A proline, set in a helix among aromatic and acidic side chains, was the most distinctive residue of this site. It belonged to an OmpH family outer membrane protein from Pseudomonadota, and the binder was a nanobody. Every structure and outcome described here was computed, and none rests on a binding measurement.

Target sequence: MKNILLAAITLLLGFSSVNAYSDDEAVISIAVVNVTYLLKNAPEAELASQFLKDRFSPREKTLAEEQDKIKKLEEALDANKASWDAEEVLLRTRELRALTRERTRALEDFREELRFARDSALDDVQKGVFQAIEEVRVERKIDIIIQEYVAASQRVDLTPFVLDYLQEKLDSETEQDTDNNKKGE

Starting nanobody: QVQLQESGGGLVQAGGSLRLSCAASGNIYVILAAGWYRQAPGKERELVAGIRYRGTTKYADSVKGRFTISRDNAKNTVYLQMNSLKPEDTAVYYCAVKVYPRGYTGPTEYYWGQGTQVTVSS

In silico complex, binder last:
């Protein structure tokens, strides 16, 4: 009775151990993505670019108009300084210098704000792209996704599917907002 | 590089049905998005229906419930089933696709069909 139980346990463990080490059934799946392409072409990147244009284009236009005003004041001063009395020339020169200082300060502020906004937008897009790559990896049961490679077969290129995922996510958010706003249909 | 062949247009009585097909061939790895647009005489081109690779669809309000867009990714073909047709649906219908080309990596490319006439008589 004691020896029969030991023999049965040994046989079960032996067969279980052999079956558990079937490594010839393991398949490692590898895919590739073009991260630079994704960063340029993600729908969030297009939205960020439009947001920056809308936010900063009016200020850029204002700065250009101020420069034209300064240029016109310089030309008027140069053309009329022999005709205007010394007090008029002095007042116009002070106005020109004040406008130039104000525009210089505004231009530096604009450049710094645009740089920070652009860097923040790129960081957000990058985070979204890498998150999407991971979601697609899990969905497609891929073990490794590579962004740096010498050559790859087209059939392992997941770039278009990451783009589709990103567009789906954006459209789901837009559709949800639209449904919330269309009460009474 | 990519060619679109549209078919299925024609003349139909009001209340009838048509099925448009758009077969894409050439340098295609994936059709990321496809759609049908229409342009009536004297009007601007408008989106009728769109479909993405994952199957999500979008419709113009004027065709919701009557038109169905679908795709066959194995055949690179997009379909528009048009039911309960009205005279105001009369237009030239254009297939459009957003393509990710074959190769290492390329920009997405947009292609338009030549158009197929749909005429709905009263």
């Amino acid at each position: 009775m004691k020896n029969i139980l030991l023999a049965a346990i040994t046989l079960l463990l032996g067969f279980s151990s052999v079956n558990a080490y079937s490594d010839d059934e393991a398949v490692i799946s590898i895919a590739v993505v073009n991260v630079t392409y994704l960063l340029k072409n993600a729908p969030e990147a297009e939205l960020a670019s439009q947001f920056l244009k809308d936010r900063f284009s009016p200020r850029e236009k204002t700065l250009a108009e101020e420069q034209d005003k300064i240029k016109k004041l310089e030309e008027a001063l140069d053309a009329n300084k022999a005709s205007w009395d010394a007090e008029e020339v002095l007042l116009r020169t002070r106005e020109l210098r004040a406008l130039t200082r104000e525009r210089t300060r505004a231009l530096e502020d604009f450049r710094e704000e645009l740089r920070f906004a652009r860097d923040s937008a790129l960081d957000d897009v990058q985070k979204g792209v890498f998150q999407a790559i991971e979601e697609v990896r899990v969905e497609r049961k891929i073990d490794i996704i590579i962004q740096e490679y010498v050559a790859a077969s087209q059939r392992v290129d997941l770039t278009p599917f990451v783009l589709d995922y990103l567009q789906e996510k954006l459209d789901s958010e837009t559709e949800q907002d639209t449904d919330n706003n269309k009460k009474g249909e | 590089q990519v060619q679109l062949q549209e078919s299925g247009g024609g003349l139909v009585q009001a209340g009838g049905s048509l099925r448009l097909s758009c077969a894409a061939s050439g340098n295609i790895y994936v059709i990321l998005a496809a759609g049908w647009y229409r342009q009536a005489p004297g009007k601007e081109r408008e989106l009728v229906a769109g479909i993405r690779y994952r199957g999500t669809t979008k419709y113009a309000d004027s065709v919701k419930g009557r038109f169905t867009i679908s795709r066959d990714n194995a055949k690179n073909t997009v379909y528009l089933q048009m039911n309960s047709l009205k005279p105001e649906d009369t237009a030239v219908y254009y297939c459009a696709v957003k393509v990710y080309p074959r190769g290492y990596t390329g920009p997405t490319e947009y292609y338009w069909g030549q158009g197929t006439q749909v005429t709905v008589s009263s």

Numbering runs sequentially along each chain, with no antibody scheme. That proline, Pro160, lay under all three CDRs' shared footprint, touched by CDR1 and CDR3. CDR2 faced the target's acidic Asp164, Glu168 and Asp171, while CDR3 also reached Tyr37 on another helix. Each variant was compared with the baseline, the best design up to that point.

## Variant 1: R52Y

The binder's Arg52, in CDR2, lay against the target's Gln167 and formed salt bridges with Glu168 and Asp171. Tyrosine was predicted to improve binding, and R52Y entered the baseline. The ring packed against those residues and Asp164, and hydrogen-bonded to Asp171, while the binder's Arg54 picked up a salt bridge to Glu168. Broader packing with a polar tip probably outweighed the lost charge.

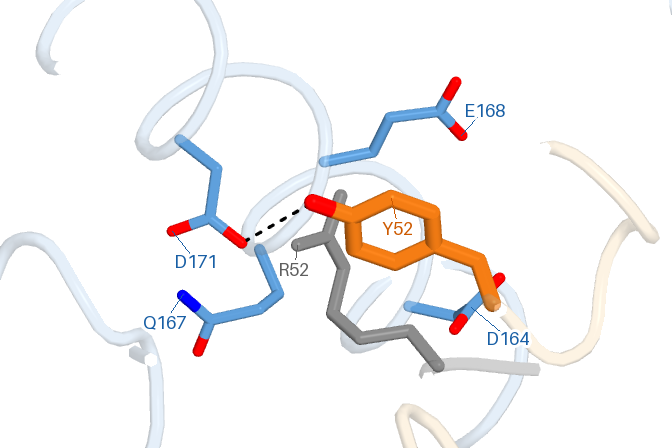
R52Y beside Asp164, Gln167, Glu168 and Asp171, with the old side chain gray, the new one orange and target residues blue. Throughout, dashed lines are the polar contacts of just the one model drawn; only those that persist from model to model count as bonds in the text.

## Variant 2: L32P

Leu32 of CDR1 rested on the target's Pro160 and Leu163. With proline there, predicted affinity decreased sharply. No reliable pose emerged, so any explanation is tentative, but proline would shorten the hydrophobic contact and constrain the loop's backbone.

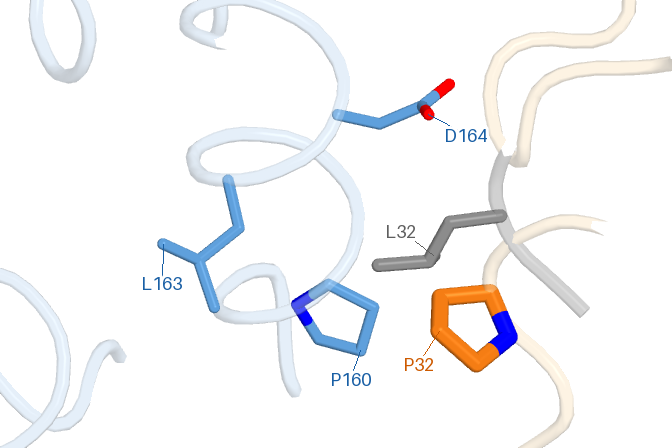
L32P with the target's Pro160, Leu163 and Asp164.

## Variant 3: G106D

Gly106 of CDR3 made a backbone hydrogen bond to the target's Tyr37. Aspartate was predicted to be beneficial and was carried forward. The bond persisted, and the new side chain found no partner. Elsewhere, the binder's Thr108 gained packing against Asn41, and its Tyr29 a backbone hydrogen bond to Gln154. Replacing a flexible glycine may have steadied the loop.

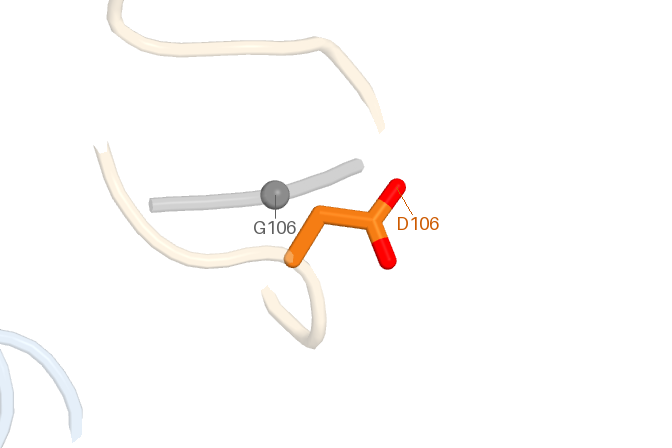
G106D, with no target residue near enough to be drawn.

## Variant 4: R54L

Arg54 of CDR2 formed salt bridges with the target's Glu139 and Glu168, packed against Phe161, Asp164 and Tyr165, and hydrogen-bonded to Asp164 through its backbone. Leucine was predicted to be severely damaging. It kept the backbone bond and some packing but lost Tyr165 and the salt bridges, suggesting that this acidic patch called for a long, positive side chain.

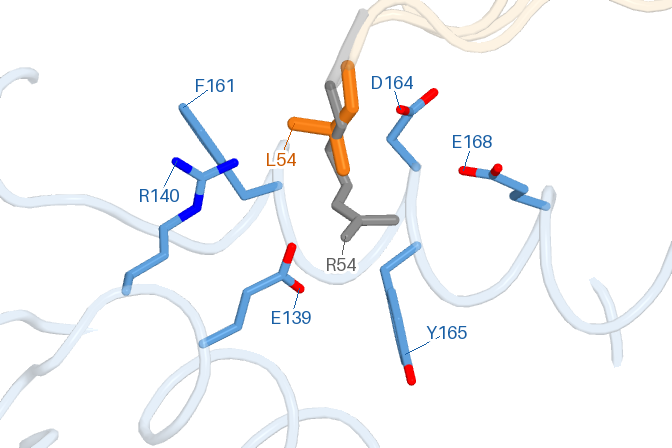
R54L among the target's Glu139, Phe161, Asp164, Tyr165 and Glu168.

## Variant 5: A33R

Ala33 of CDR1 only grazed the target's Asp164. On substitution with arginine, the modelled interface deteriorated markedly. Arg33 reached Gln167 and formed a salt bridge with Asp171, but CDR3 lost packing between Tyr100 and the target's Leu163, and between Thr108 and Asn41. The new ion pair seems to have come at the expense of the neighbouring loop's fit.

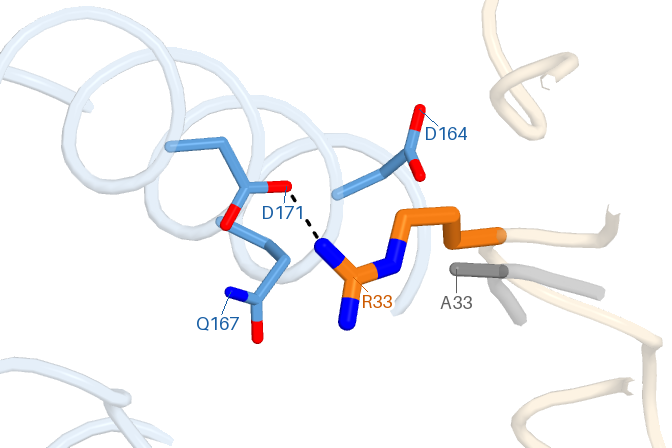
A33R near the target's Asp164, Gln167 and Asp171.

## Variant 6: Y52R

This substitution restored the original arginine, now alongside the binder's Asp106. Tyr52 had covered the target's Asp164, Gln167, Glu168 and Asp171, hydrogen-bonding to the last. The reversal was predicted to impair binding. Arginine made a salt bridge with Asp171 but no longer packed against Asp164 or Gln167, again suggesting that coverage mattered more here than charge.

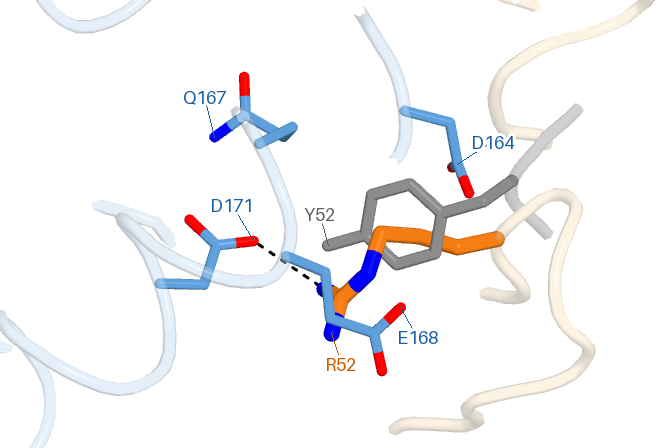
Y52R against the target's Asp164, Gln167, Glu168 and Asp171.

## Variant 7: L32W

The binder's Leu32, seated on the target's Pro160 and Leu163, was enlarged to tryptophan. This was predicted to be strongly deleterious, and the complex could not be modelled with confidence. The indole may have been too bulky. Together with the proline result, this pointed to a position sensitive to shape as well as hydrophobicity.

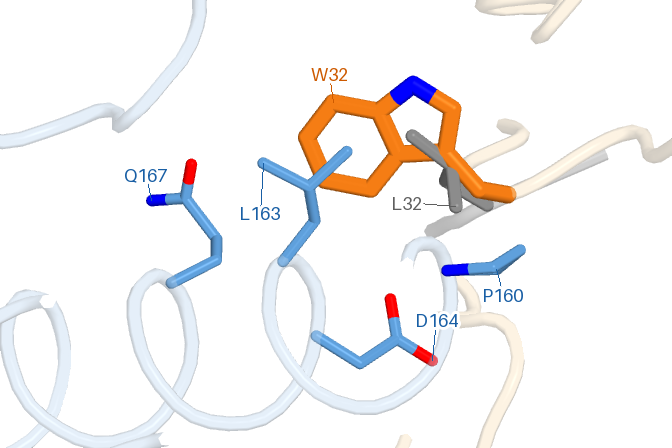
L32W with the target's Pro160, Leu163, Asp164 and Gln167.

## Variant 8: Y53L

Tyr53 of CDR2 packed against the target's Pro160, Phe161 and Asp164, with a backbone hydrogen bond to Asp164. Predicted affinity increased with leucine, which joined the baseline. Leu53 kept all these contacts, and the binder's Tyr104 gained packing on Tyr37, although its Tyr29 lost hydrogen bonds to Gln154 and Asp157. A compact aliphatic side chain may have let the loops settle more comfortably.

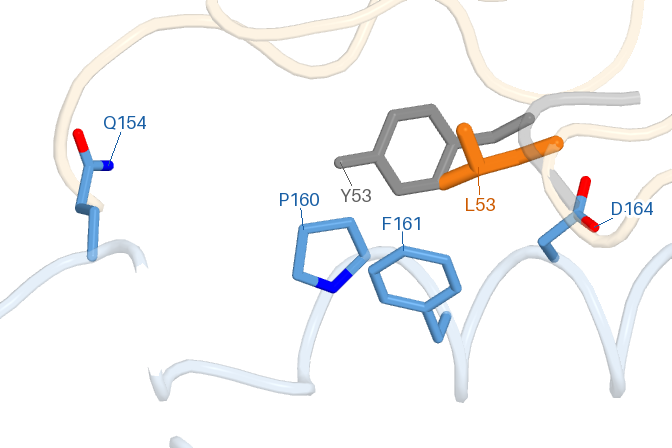
Y53L beside the target's Gln154, Pro160, Phe161 and Asp164.

## Variant 9: Y100R

Tyr100 of CDR3 spanned two target helices, touching Tyr37 on one and Thr159, Pro160 and Leu163 on the other. Arginine was predicted to impair binding severely. There was no trustworthy pose to inspect, but a flexible, charged side chain was probably a poor replacement for a ring on this largely nonpolar surface.

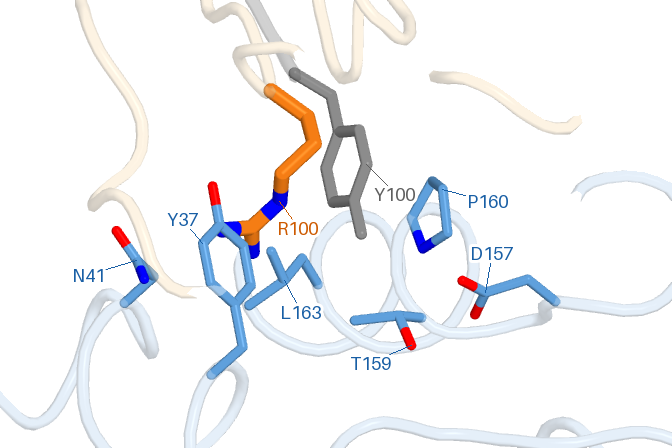
Y100R laid onto the earlier design's pose, near the target's Tyr37, Thr159, Pro160 and Leu163.

## Variant 10: Y110W

Tyr110 of CDR3 made only glancing contact with the target's Gln167. Tryptophan was predicted to be neutral, and the baseline kept tyrosine. The larger ring did pack against Gln167, but this apparently peripheral contact added no clear benefit.

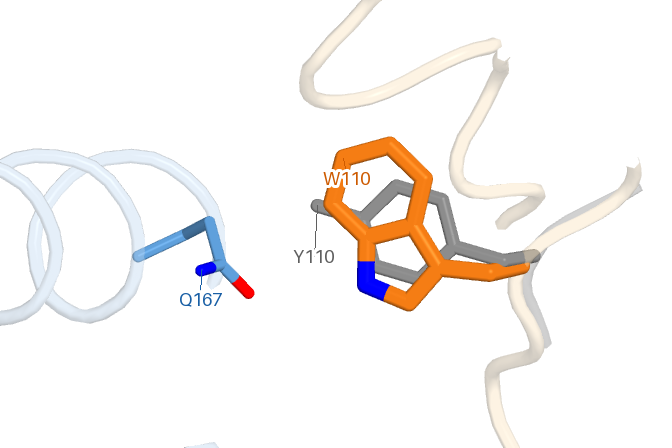
Y110W next to the target's Gln167.

## Variant 11: Y52V

Valine replaced the binder's Tyr52, which lay along the target's Asp164, Gln167, Glu168 and Asp171. The modelled interface deteriorated badly. Val52 merely brushed Asp164 and Glu168, while the binder's Thr56 lost its packing on Glu168 and its Lys98 lost a hydrogen bond to Gln167. Valine was probably too short to cover this stretch of helix.

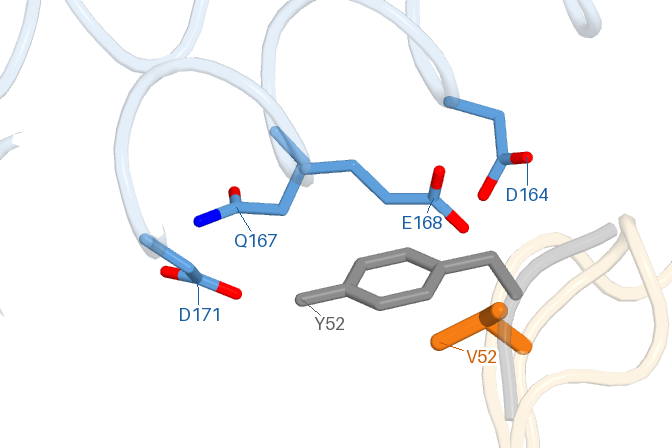
Y52V facing the target's Asp164, Gln167, Glu168 and Asp171.

## Variant 12: L53F

The binder's Leu53 touched the target's Pro160, Phe161 and Asp164. Phenylalanine was predicted to be deleterious. It retained Phe161 and Asp164, including the backbone bond, but lost Pro160. Since tyrosine had reached Pro160 and also trailed leucine, that loss was unlikely to be the whole story; aromatic rings may simply have fitted less well.

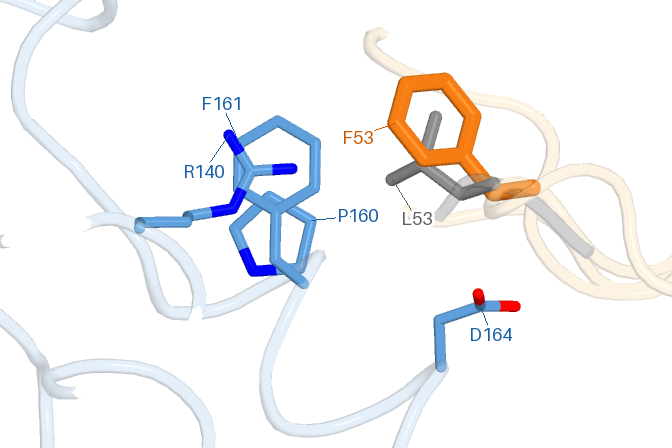
L53F with the target's Arg140, Pro160, Phe161 and Asp164.

## Variant 13: Y52F

This substitution removed only the hydroxyl of the binder's Tyr52, the residue hydrogen-bonded to the target's Asp171. Predicted affinity decreased. Phe52 still packed against Asp164 and Glu168 but lost both Gln167 and Asp171, so the hydroxyl probably helped position the ring as well as supplying a bond.

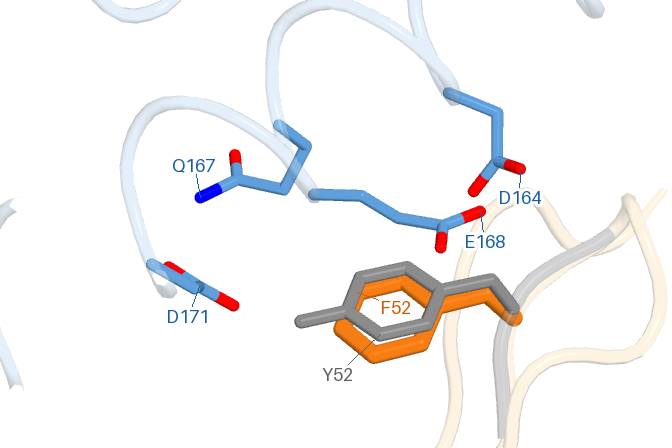
Y52F alongside the target's Asp164, Gln167, Glu168 and Asp171.

## Variant 14: A33Y

The binder's Ala33 sat just within reach of the target's Asp164 and Gln167. Tyrosine was predicted to be tolerated, with no real gain, and was not retained. It scarcely touched Asp164. Bulk alone was therefore unlikely to explain the earlier arginine result, which may have reflected where that side chain reached.

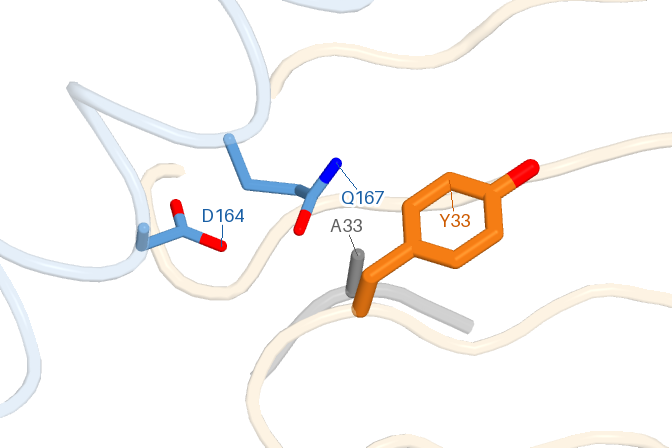
A33Y near the target's Asp164 and Gln167.

## Variant 15: T108R

Thr108 of CDR3 packed against the target's Tyr37 and Asn41 and hydrogen-bonded to both through its backbone. Arginine was predicted to be highly damaging. It bonded to the backbone of Asn41 and reached Leu163, but gave up Tyr37. The binder's Leu32 also lost Leu163, and its Tyr52 lost Gln167. Despite gains elsewhere, the long side chain seems to have disturbed the central packing.

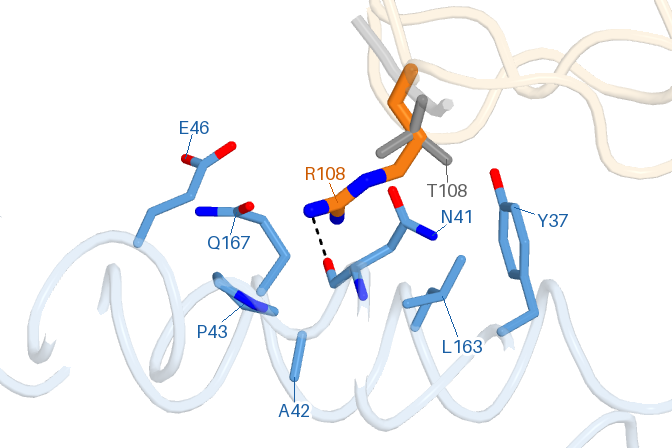
T108R among the target's Tyr37, Asn41, Leu163 and Gln167.

## Variant 16: Y52K

Lysine took the place of the binder's Tyr52, which covered the target's Asp164, Gln167, Glu168 and Asp171. Predicted affinity decreased steeply, and no convincing pose was found. Although its charge complemented the patch, lysine lacked the flat surface of tyrosine or arginine's guanidinium, which may explain why it fared worse than either.

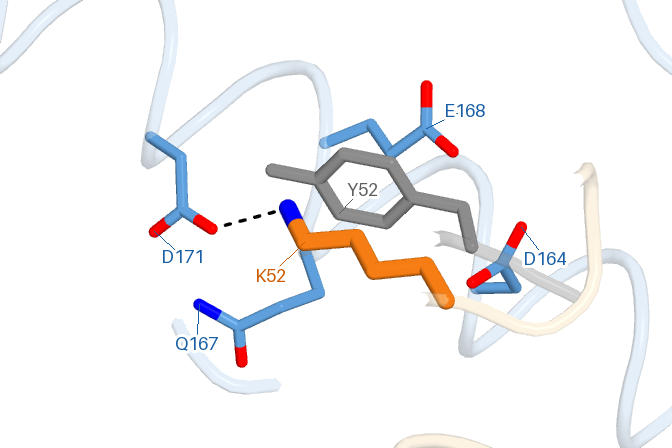
Y52K with the target's Asp164, Gln167, Glu168 and Asp171.

## Variant 17: P107N

Pro107 of CDR3 lightly touched the target's Tyr37 and Asn41. Asparagine was predicted to impair binding. It gained a hydrogen bond to the target's Lys40, and other polar contacts appeared, but in CDR2 Tyr52 lost Asp164, Arg54 lost its Glu168 salt bridge, and Thr56 lost its packing on Glu168. Proline may have contributed mainly by holding the loop's shape.

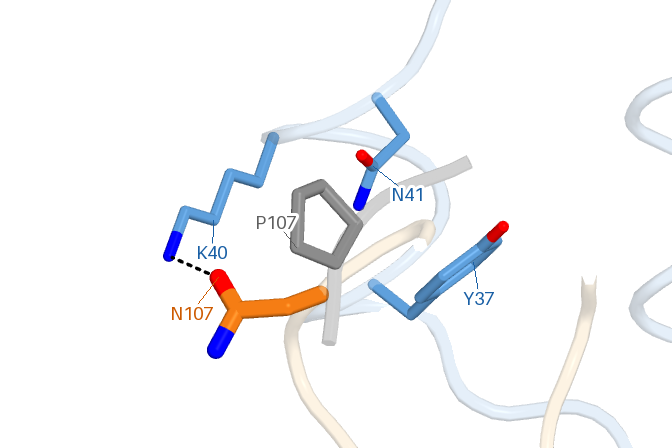
P107N beside the target's Tyr37, Lys40 and Asn41.

## The resulting design

The best design combined R52Y, Y53L and G106D. It was predicted to bind far better than the starting nanobody, although confidence in the modelled interface was only moderate.

Final nanobody: QVQLQESGGGLVQAGGSLRLSCAASGNIYVILAAGWYRQAPGKERELVAGIYLRGTTKYADSVKGRFTISRDNAKNTVYLQMNSLKPEDTAVYYCAVKVYPRGYTDPTEYYWGQGTQVTVSS

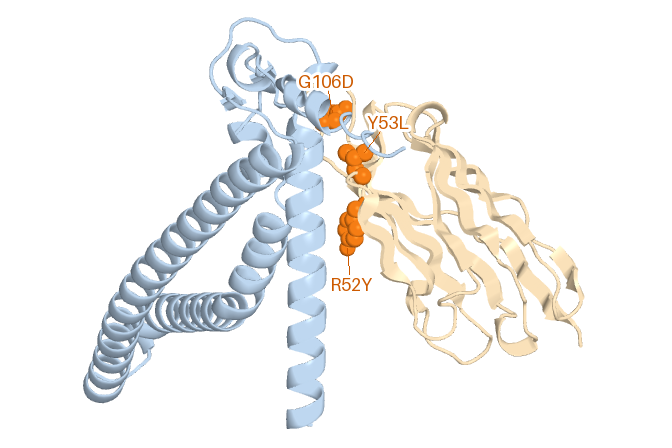
The whole final complex, with the target pale blue, the binder pale orange and side chains that differ from the start as orange spheres.

## What the target wanted

Around the target's Pro160, Phe161 and Leu163, the predictions favored well-fitted hydrophobic side chains: leucine at binder positions 32 and 53, and tyrosine at 100. Proline or tryptophan at 32, aromatic rings at 53 and arginine at 100 were all disfavored.

On the acidic face, they favored a division of labor. Binder position 54 preferred arginine to leucine, reaching the target's Glu139 and Glu168. Position 52 preferred tyrosine, with its ring along the helix and its hydroxyl on Asp171, to anything shorter or positively charged that was tried.

Near the target's Tyr37 and Asn41, the predictions favored Asp106, Pro107 and Thr108 in CDR3, probably for the backbone shape they supported. Larger rings at binder positions 33 and 110 brought nothing, and arginine at 33 or 108 was best avoided: even on this acidic site, a new polar contact did not compensate when the surrounding packing was lost.